Engineer: The target is the core-binding domain of the tyrosine recombinase XerC from Halalkalibacterium halodurans: IQNDQWVSAFLLYLKMEKNHSPHTIVNYELDLRHFRDFMEQQSIPSFAAVSYAFVRHYLTVLYEQEYARSTVSRKLSTLRSFYQFLV

The starting binder is a nanobody, numbered sequentially along its chain: QVQLVESGGGLVQAGGSLRLSCAASGSSLSNYVTGWYRQAPGKQRELVAAILISGITVYGDFVKGRFTISRGNAKNTVYLQMNSLSVEDTAVYYCAAVGPSPGSDPYYYWGQGTQVTVSS

Folding the sequences together gives this model.
Amino acid sequence: IQNDQWVSAFLLYLKMEKNHSPHTIVNYELDLRHFRDFMEQQSIPSFAAVSYAFVRHYLTVLYEQEYARSTVSRKLSTLRSFYQFLV
Amino acid sequence: QVQLVESGGGLVQAGGSLRLSCAASGSSLSNYVTGWYRQAPGKQRELVAAILISGITVYGDFVKGRFTISRGNAKNTVYLQMNSLSVEDTAVYYCAAVGPSPGSDPYYYWGQGTQVTVSS
């Protein structure tokens, strides 16, 4: 399973279903890349293996690294949209 | 760190075409969202076009199919082909590379800019 193929399909979907600005699409990609890097650090090989508990762990780490609340909220919104797309 | 150097700007007649190039050094552009922004006098800098890390392209609404962004990974260079230029396209065009931030927000690397002037 290629995680990159899922990200590309999602981003193409957002582009085609547009009310999203180019800036929003850029931010979605960067947010998903950040989360994927975190998955790799935690030895989670696939978006399909991600649990709700893992996402809560990610958010806790973001708060510990002092990410702004608006940034954390945006990253969570990106993940929610992405996983809704994958269903 | 990535360093960006733009070229290809200049004076062109309305209806004409121009091709901008942005050569990168220090890091591969394949790891960044890369693109072009522009700023006309008295206006805010605005996104013209970007290539996502995934290879997907996005354009500002004002482009209306006239511009095409592309990336030559072997040359570590991003290009902007601009067709059907009008006076409203007159601006300084900046290359940008945007990566996952070591901090909380995306980090922008900017070139120095290249002037595009469209004469009537």
């Amino acid at each position: 399973i290629q995680n990159d193929q899922w990200v590309s399909a999602f981003l193409l979907y957002l582009k085609m279903e547009k009310n999203h600005s180019p800036h929003t699409i850029v931010n979605y990609e960067l947010d998903l890349r950040h989360f994927r890097d975190f998955m790799e650090q935690q030895s989670i090989p696939s978006f399909a293996a991600v649990s709700y508990a893992f996402v809560r762990h990610y958010l806790t780490v973001l708060y510990e690294q002092e990410y702004a609340r608006s940034t954390v909220s945006r990253k969570l919104s990106t993940l929610r949209s992405f996983y809704q797309f994958l269903v | 760190q990535v360093q960006l150097v733009e070229s290809g700007g200049g004076l062109v007649q309305a209806g004409g075409s121009l091709r901008l190039s942005c050569a990168a050094s220090g890091s591969s552009l394949s790891n960044y969202v890369t693109g072009w922004y522009r700023q006309a006098p008295g206006k805010q800098r605005e996104l013209v076009a970007a290539i996502l890390i995934s290879g997907i392209t996005v354009y500002g609404d004002f482009v209306k199919g006239r511009f095409t962004i592309s990336r030559g990974n072997a040359k570590n260079t991003v290009y902007l082909q601009m067709n059907s230029l009008s006076v409203e396209d007159t601006a300084v065009y900046y290359c940008a590379a945007v990566g996952p931030s070591p901090g909380s927000d995306p980090y922008y690397y900017w070139g120095q800019g290249t002037q595009v002037t469209v004469s009537s």

How does it sit?

Analyst: Mainly with CDR2 against the target's helices. Binder Leu52, Ile53 and Ser54 gather around target Glu29, while binder Val33 and Pro106 meet target Leu30. All structures and binding changes here are computational predictions, not observations.

Engineer: Trial 1 makes the binder replacements Ile53→Tyr and Asp105→His. What happens?

Analyst: A slight predicted loss, so the starting design remains the baseline. Tyr53 repeats isoleucine's contacts with target Glu29 and Arg33. Asp105 only grazes target Thr71, whereas His105 hydrogen-bonds to target Tyr67. Nonpolar contacts with target Val26 and Leu30 disappear elsewhere, perhaps offsetting that.

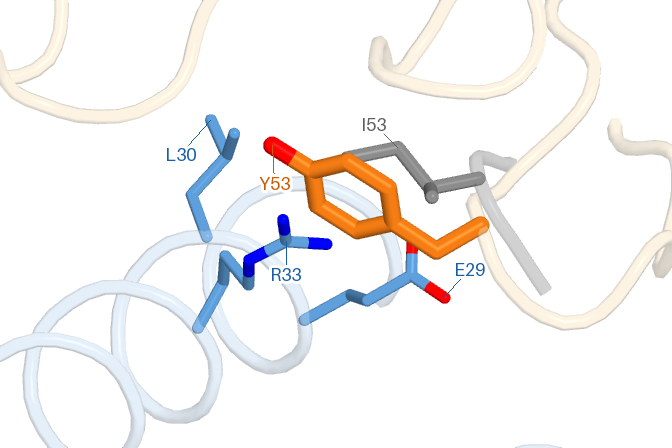
Ile53→Tyr, with the old side chain gray, the new one orange, and target Glu29, Leu30 and Arg33 blue. Here and below, any dashes link polar atoms that lie close in one sampled model; the description keeps to bonds found in a majority of the models.

Engineer: What about Val33→Thr, Ser54→Tyr and Val58→Met?

Analyst: They are predicted to impair binding slightly and are dropped. Tyr54 reaches target Asp4, Val7, Leu11 and Arg36 but lacks serine's side-chain hydrogen bond to Glu29. Thr33 bonds to that glutamate, giving up valine's nonpolar contacts with target Val26 and Leu30. Met58 keeps the same partners.

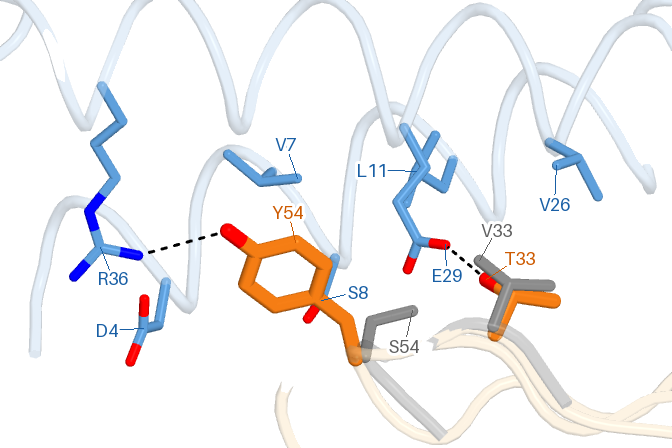
Ser54→Tyr and Val33→Thr with target Asp4, Val7, Leu11, Val26, Glu29 and Arg36.

Engineer: Trial 3 tries Ser104→Gln and Pro106→Arg in CDR3.

Analyst: This is a predicted gain and becomes the baseline. Arg106 retains proline's contact with target Leu30 and adds a salt bridge to Asp31, despite lying near the target's positive Arg74. Position 104 gains a backbone hydrogen bond to target Tyr67, and binder Asp105 now pairs with Arg74. Complementary charges plausibly help, though neither replacement is isolated.

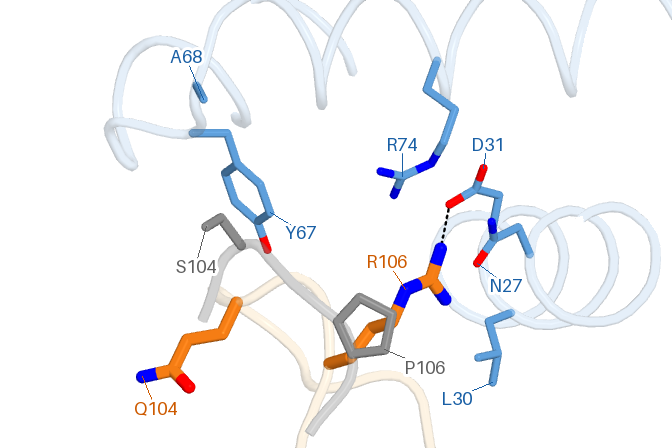
Pro106→Arg and Ser104→Gln with target Leu30, Asp31, Tyr67 and Arg74.

Engineer: And Ile53→Gln with Thr57→Trp?

Analyst: A predicted loss, so neither stays. Gln53 hydrogen-bonds to target Arg33 but no longer rests against Glu29 as isoleucine does. Trp57 merely keeps the backbone bond to target Lys15. CDR3 also loses contacts with target Leu30 and Tyr67, which may contribute.

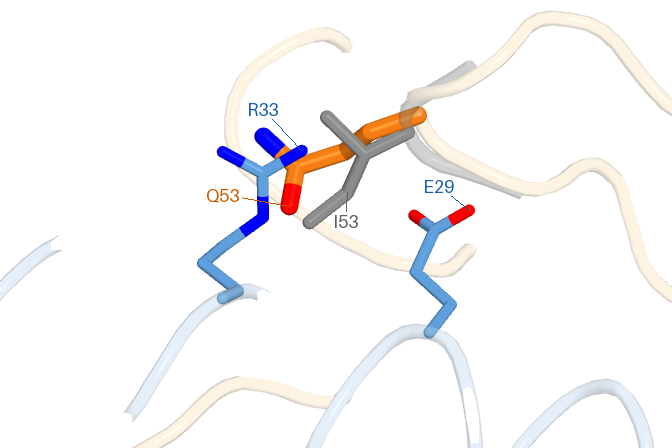
Ile53→Gln beside target Glu29 and Arg33.

Engineer: Trial 5 combines Ala50→Met, Leu52→Met and Arg106→Gln.

Analyst: Predicted binding is about unchanged, and the baseline stands. The longer methionines add nonpolar contact with target Ile25 and Val26. Gln106 exchanges the salt bridge with target Asp31 for a hydrogen bond to Asn27. These effects may cancel.

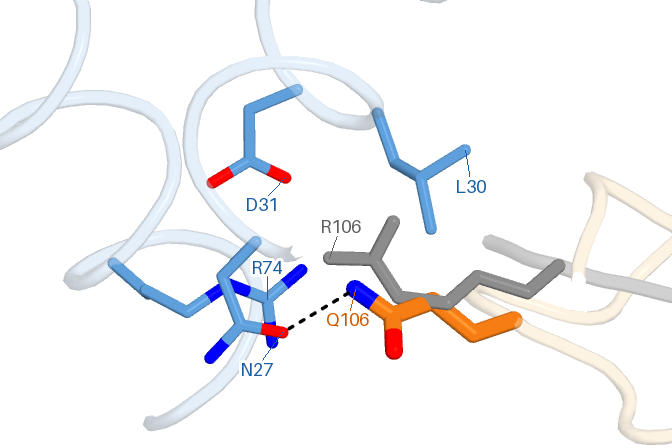
Arg106→Gln with target Asn27, Leu30, Asp31 and Arg74.

Engineer: How do Pro102→Leu and Gly103→Lys fare?

Analyst: They are predicted to improve binding, and both enter the baseline. Proline has no stable partner, but Leu102 nestles against target His34, Asp37, Phe38 and Gln41, and its backbone bonds to Tyr67. Lys103, like glycine, only brushes the target. Burying leucine's hydrophobic side chain seems the likelier explanation.

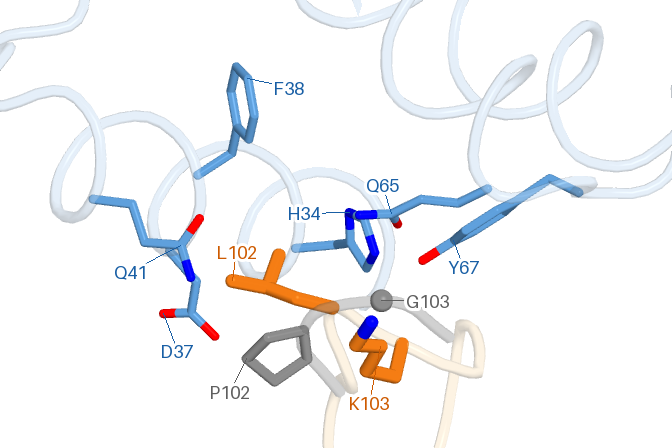
Pro102→Leu and Gly103→Lys with target His34, Asp37, Phe38, Gln41 and Tyr67.

Engineer: Trial 7 pairs Ile53→Met with Arg106→Gln.

Analyst: The pair gives a predicted loss and is discarded. Met53 preserves isoleucine's contacts, while Gln106 forfeits the salt bridge to target Asp31, and binder Leu102 loses its hold on target His34 and Tyr67. Unlike in trial 5, there are no methionines at 50 and 52 that might compensate.

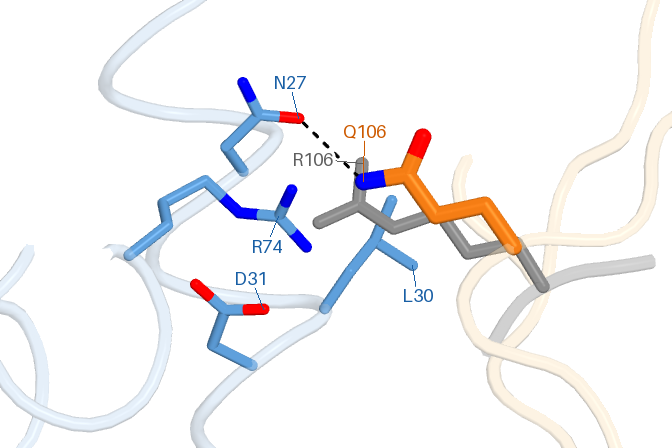
Arg106→Gln near target Asn27, Leu30, Asp31 and Arg74.

Engineer: What do Ser54→Thr and Gly99→Lys do?

Analyst: They leave predicted binding about level, so the baseline holds. Threonine retains a hydroxyl and serine's hydrogen bonds to target Glu29, though contact with Ser8 lapses. Lys99, like glycine, hardly reaches target Leu30.

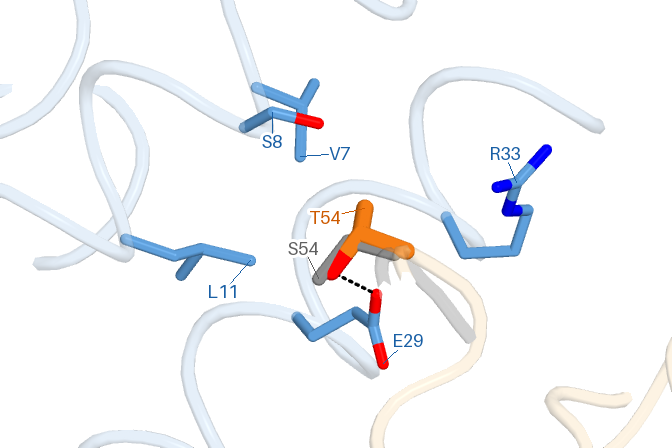
Ser54→Thr with target Val7, Ser8, Leu11, Glu29 and Arg33.

Engineer: And Ser54→Thr with Thr57→Ile?

Analyst: No appreciable predicted change, and neither is adopted. Thr54 again bonds to target Glu29. Position 57 holds target Lys15 through its backbone, which may explain why isoleucine serves as well as threonine.

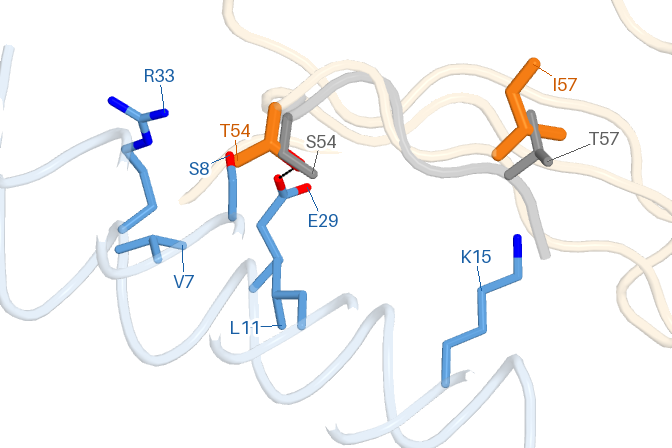
Ser54→Thr and Thr57→Ile with target Ser8, Leu11, Lys15 and Glu29.

Engineer: Trial 10 combines Ser54→Thr with Leu102→Pro.

Analyst: That is predicted to impair binding and is set aside. Pro102 keeps the backbone bond to target Tyr67 but loses leucine's contacts with His34, Asp37, Phe38 and Gln41. Since Thr54 keeps its bonds and is tolerated in the preceding trials, the missing leucine is the probable cause.

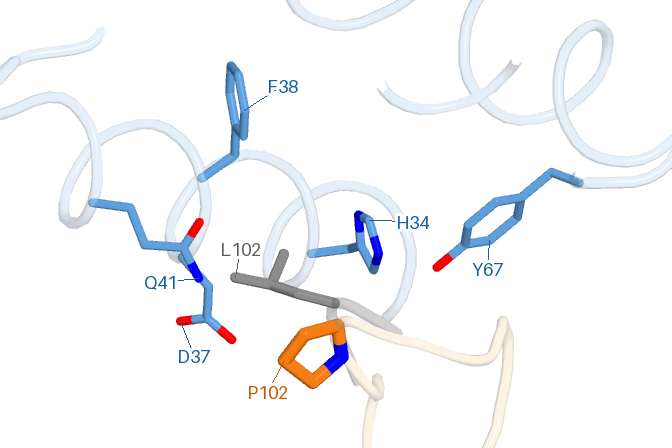
Leu102→Pro with target His34, Asp37, Phe38, Gln41 and Tyr67.

Engineer: What about Val33→Phe and Ser54→Arg?

Analyst: A large predicted loss, leaving the baseline in place. The complex has no reliable modelled arrangement, so new contacts cannot be read. Bulkier residues might crowd the spots where valine meets target Val26 and Leu30 and serine bonds to Glu29, but that is conjecture.

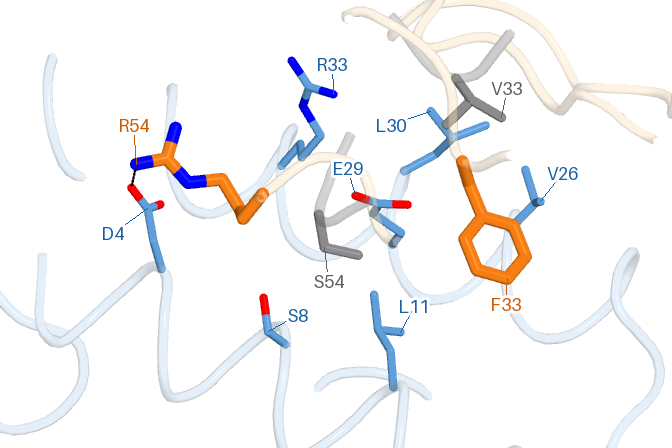
Ser54→Arg and Val33→Phe with target Ser8, Val26, Glu29 and Leu30.

Engineer: Trial 12 makes Gln104→Met and Asp105→Lys.

Analyst: These are predicted to impair binding greatly and are dropped. Met104 lies along target Gln65, Glu66 and Tyr67, where glutamine only skims Tyr67. However, Asp105's salt bridges to target Arg74 and Lys75 vanish, and Lys105 finds no lasting partner. That positive patch probably repels lysine.

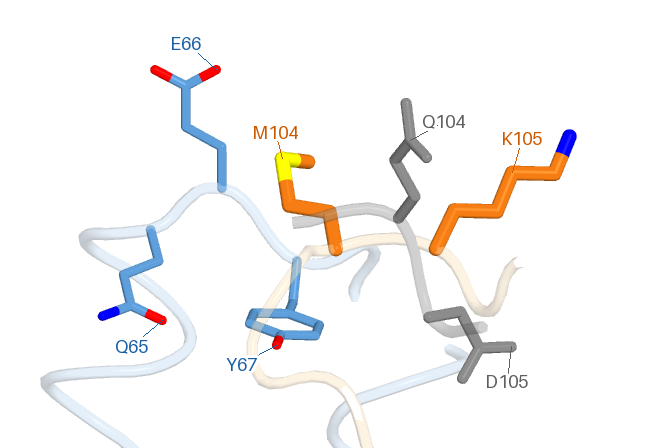
Asp105→Lys and Gln104→Met with target Gln65, Glu66 and Tyr67, the old binder overlaid on the new pose.

Engineer: And Ile53→Asp, Val98→Lys and Asp105→Asn together?

Analyst: The predicted loss is large, so none is kept. The binder's placement is too uncertain to assign contacts. In the baseline arrangement, these replacements would put a negative charge beside target Glu29, a positive one against hydrophobic Leu30, and a neutral amide opposite Arg74 and Lys75. Any could hurt.

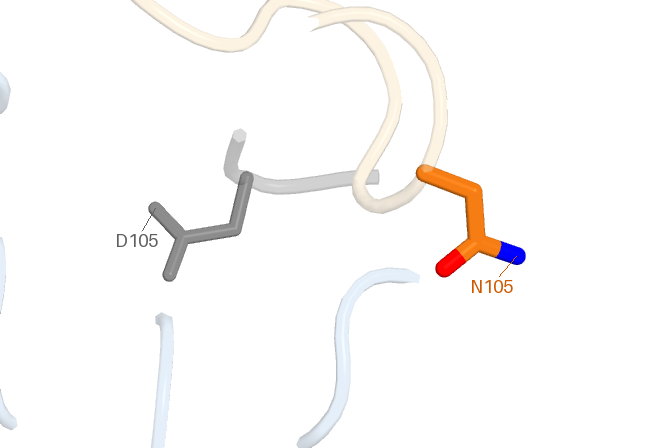
Asp105→Asn, the old binder overlaid on the new pose, with no target residues drawn.

Engineer: Trial 14 tries Val98→Phe, Lys103→Arg and Asp105→Thr.

Analyst: It brings a large predicted loss, and the baseline stays. Thr105 cannot form the salt bridges to target Arg74 and Lys75, and Phe98 largely loses valine's contact with target Leu30. Arg103's new backbone bond to target Tyr67 apparently cannot compensate. Replacing Asp105 may cost less in trial 1 because the starting design lacks those bridges.

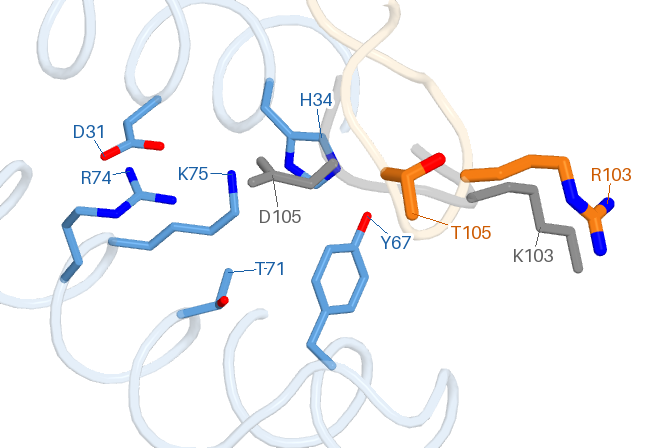
Asp105→Thr and Lys103→Arg with target Asp31, Tyr67, Arg74 and Lys75.

Engineer: What happens with Lys103→Gly and Arg106→Pro?

Analyst: Restoring these starting residues is predicted to impair binding sharply, so neither returns. Pro106 still meets target Leu30 but loses arginine's bonds to Asn27 and Asp31. Gly103 gains a backbone bond to target Tyr67, while binder Ser101 and Leu102 lose theirs. As in trial 7, removing arginine may unsettle the loop.

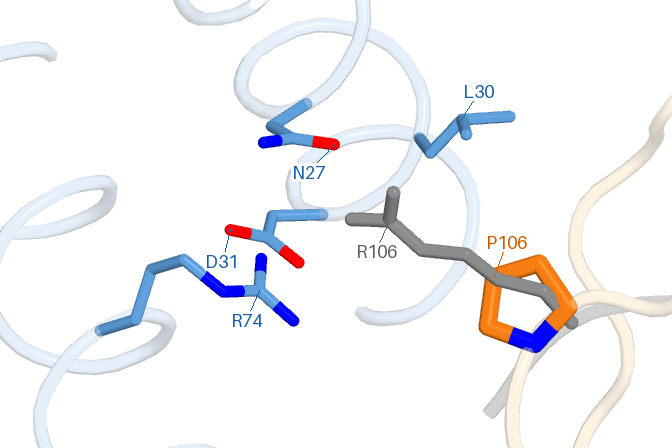
Arg106→Pro with target Asn27, Leu30, Asp31 and Arg74.

Engineer: Trial 16 combines Ser54→Thr, Gly99→Lys and Tyr108→Ser.

Analyst: A predicted gain, and all three join the baseline. Thr54 and Lys99 match their predecessors' contacts. Only Tyr108→Ser distinguishes this from the neutral trial 8, so it appears to make the difference in this combination. Neither residue at 108 consistently touches the target, and the contacts do not explain the gain.

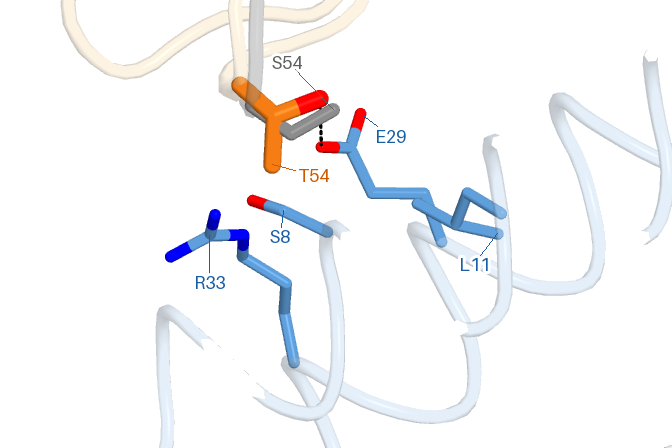
Ser54→Thr with target Ser8, Leu11, Glu29 and Arg33.

Engineer: Which design is best overall?

Analyst: The one from trial 16, with a large predicted gain over the start and a confidently modelled interface. It carries Ser54→Thr, Gly99→Lys, Pro102→Leu, Gly103→Lys, Ser104→Gln, Pro106→Arg and Tyr108→Ser.

Its sequence is: QVQLVESGGGLVQAGGSLRLSCAASGSSLSNYVTGWYRQAPGKQRELVAAILITGITVYGDFVKGRFTISRGNAKNTVYLQMNSLSVEDTAVYYCAAVKPSLKQDRYSYWGQGTQVTVSS

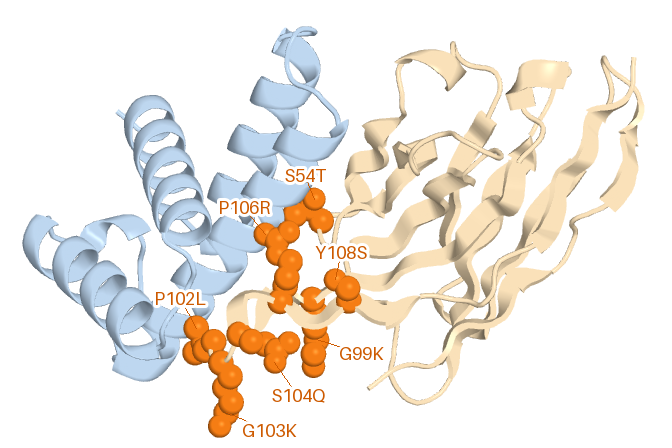
The final complex, target pale blue and binder pale orange, with side chains that differ from the start as orange spheres.

Engineer: So what does this target want from a binder?

Analyst: In CDR3, the predictions favor leucine at 102 against target His34 and Phe38, a negative residue at 105 facing target Arg74 and Lys75, and arginine at 106 reaching past target Leu30 to Asp31. In CDR2, they favor isoleucine at 53 and a small hydroxyl side chain at 54, both beside target Glu29. Valines at binder positions 33 and 98 suit the nonpolar surface around target Leu30, and serine is preferred to tyrosine at 108 for unclear reasons.

They disfavor proline at 102 or 106, removing or reversing the charge at 105, and possibly bulk or charge at 33 and 98. Those cautions are inferences, since every trial combines replacements.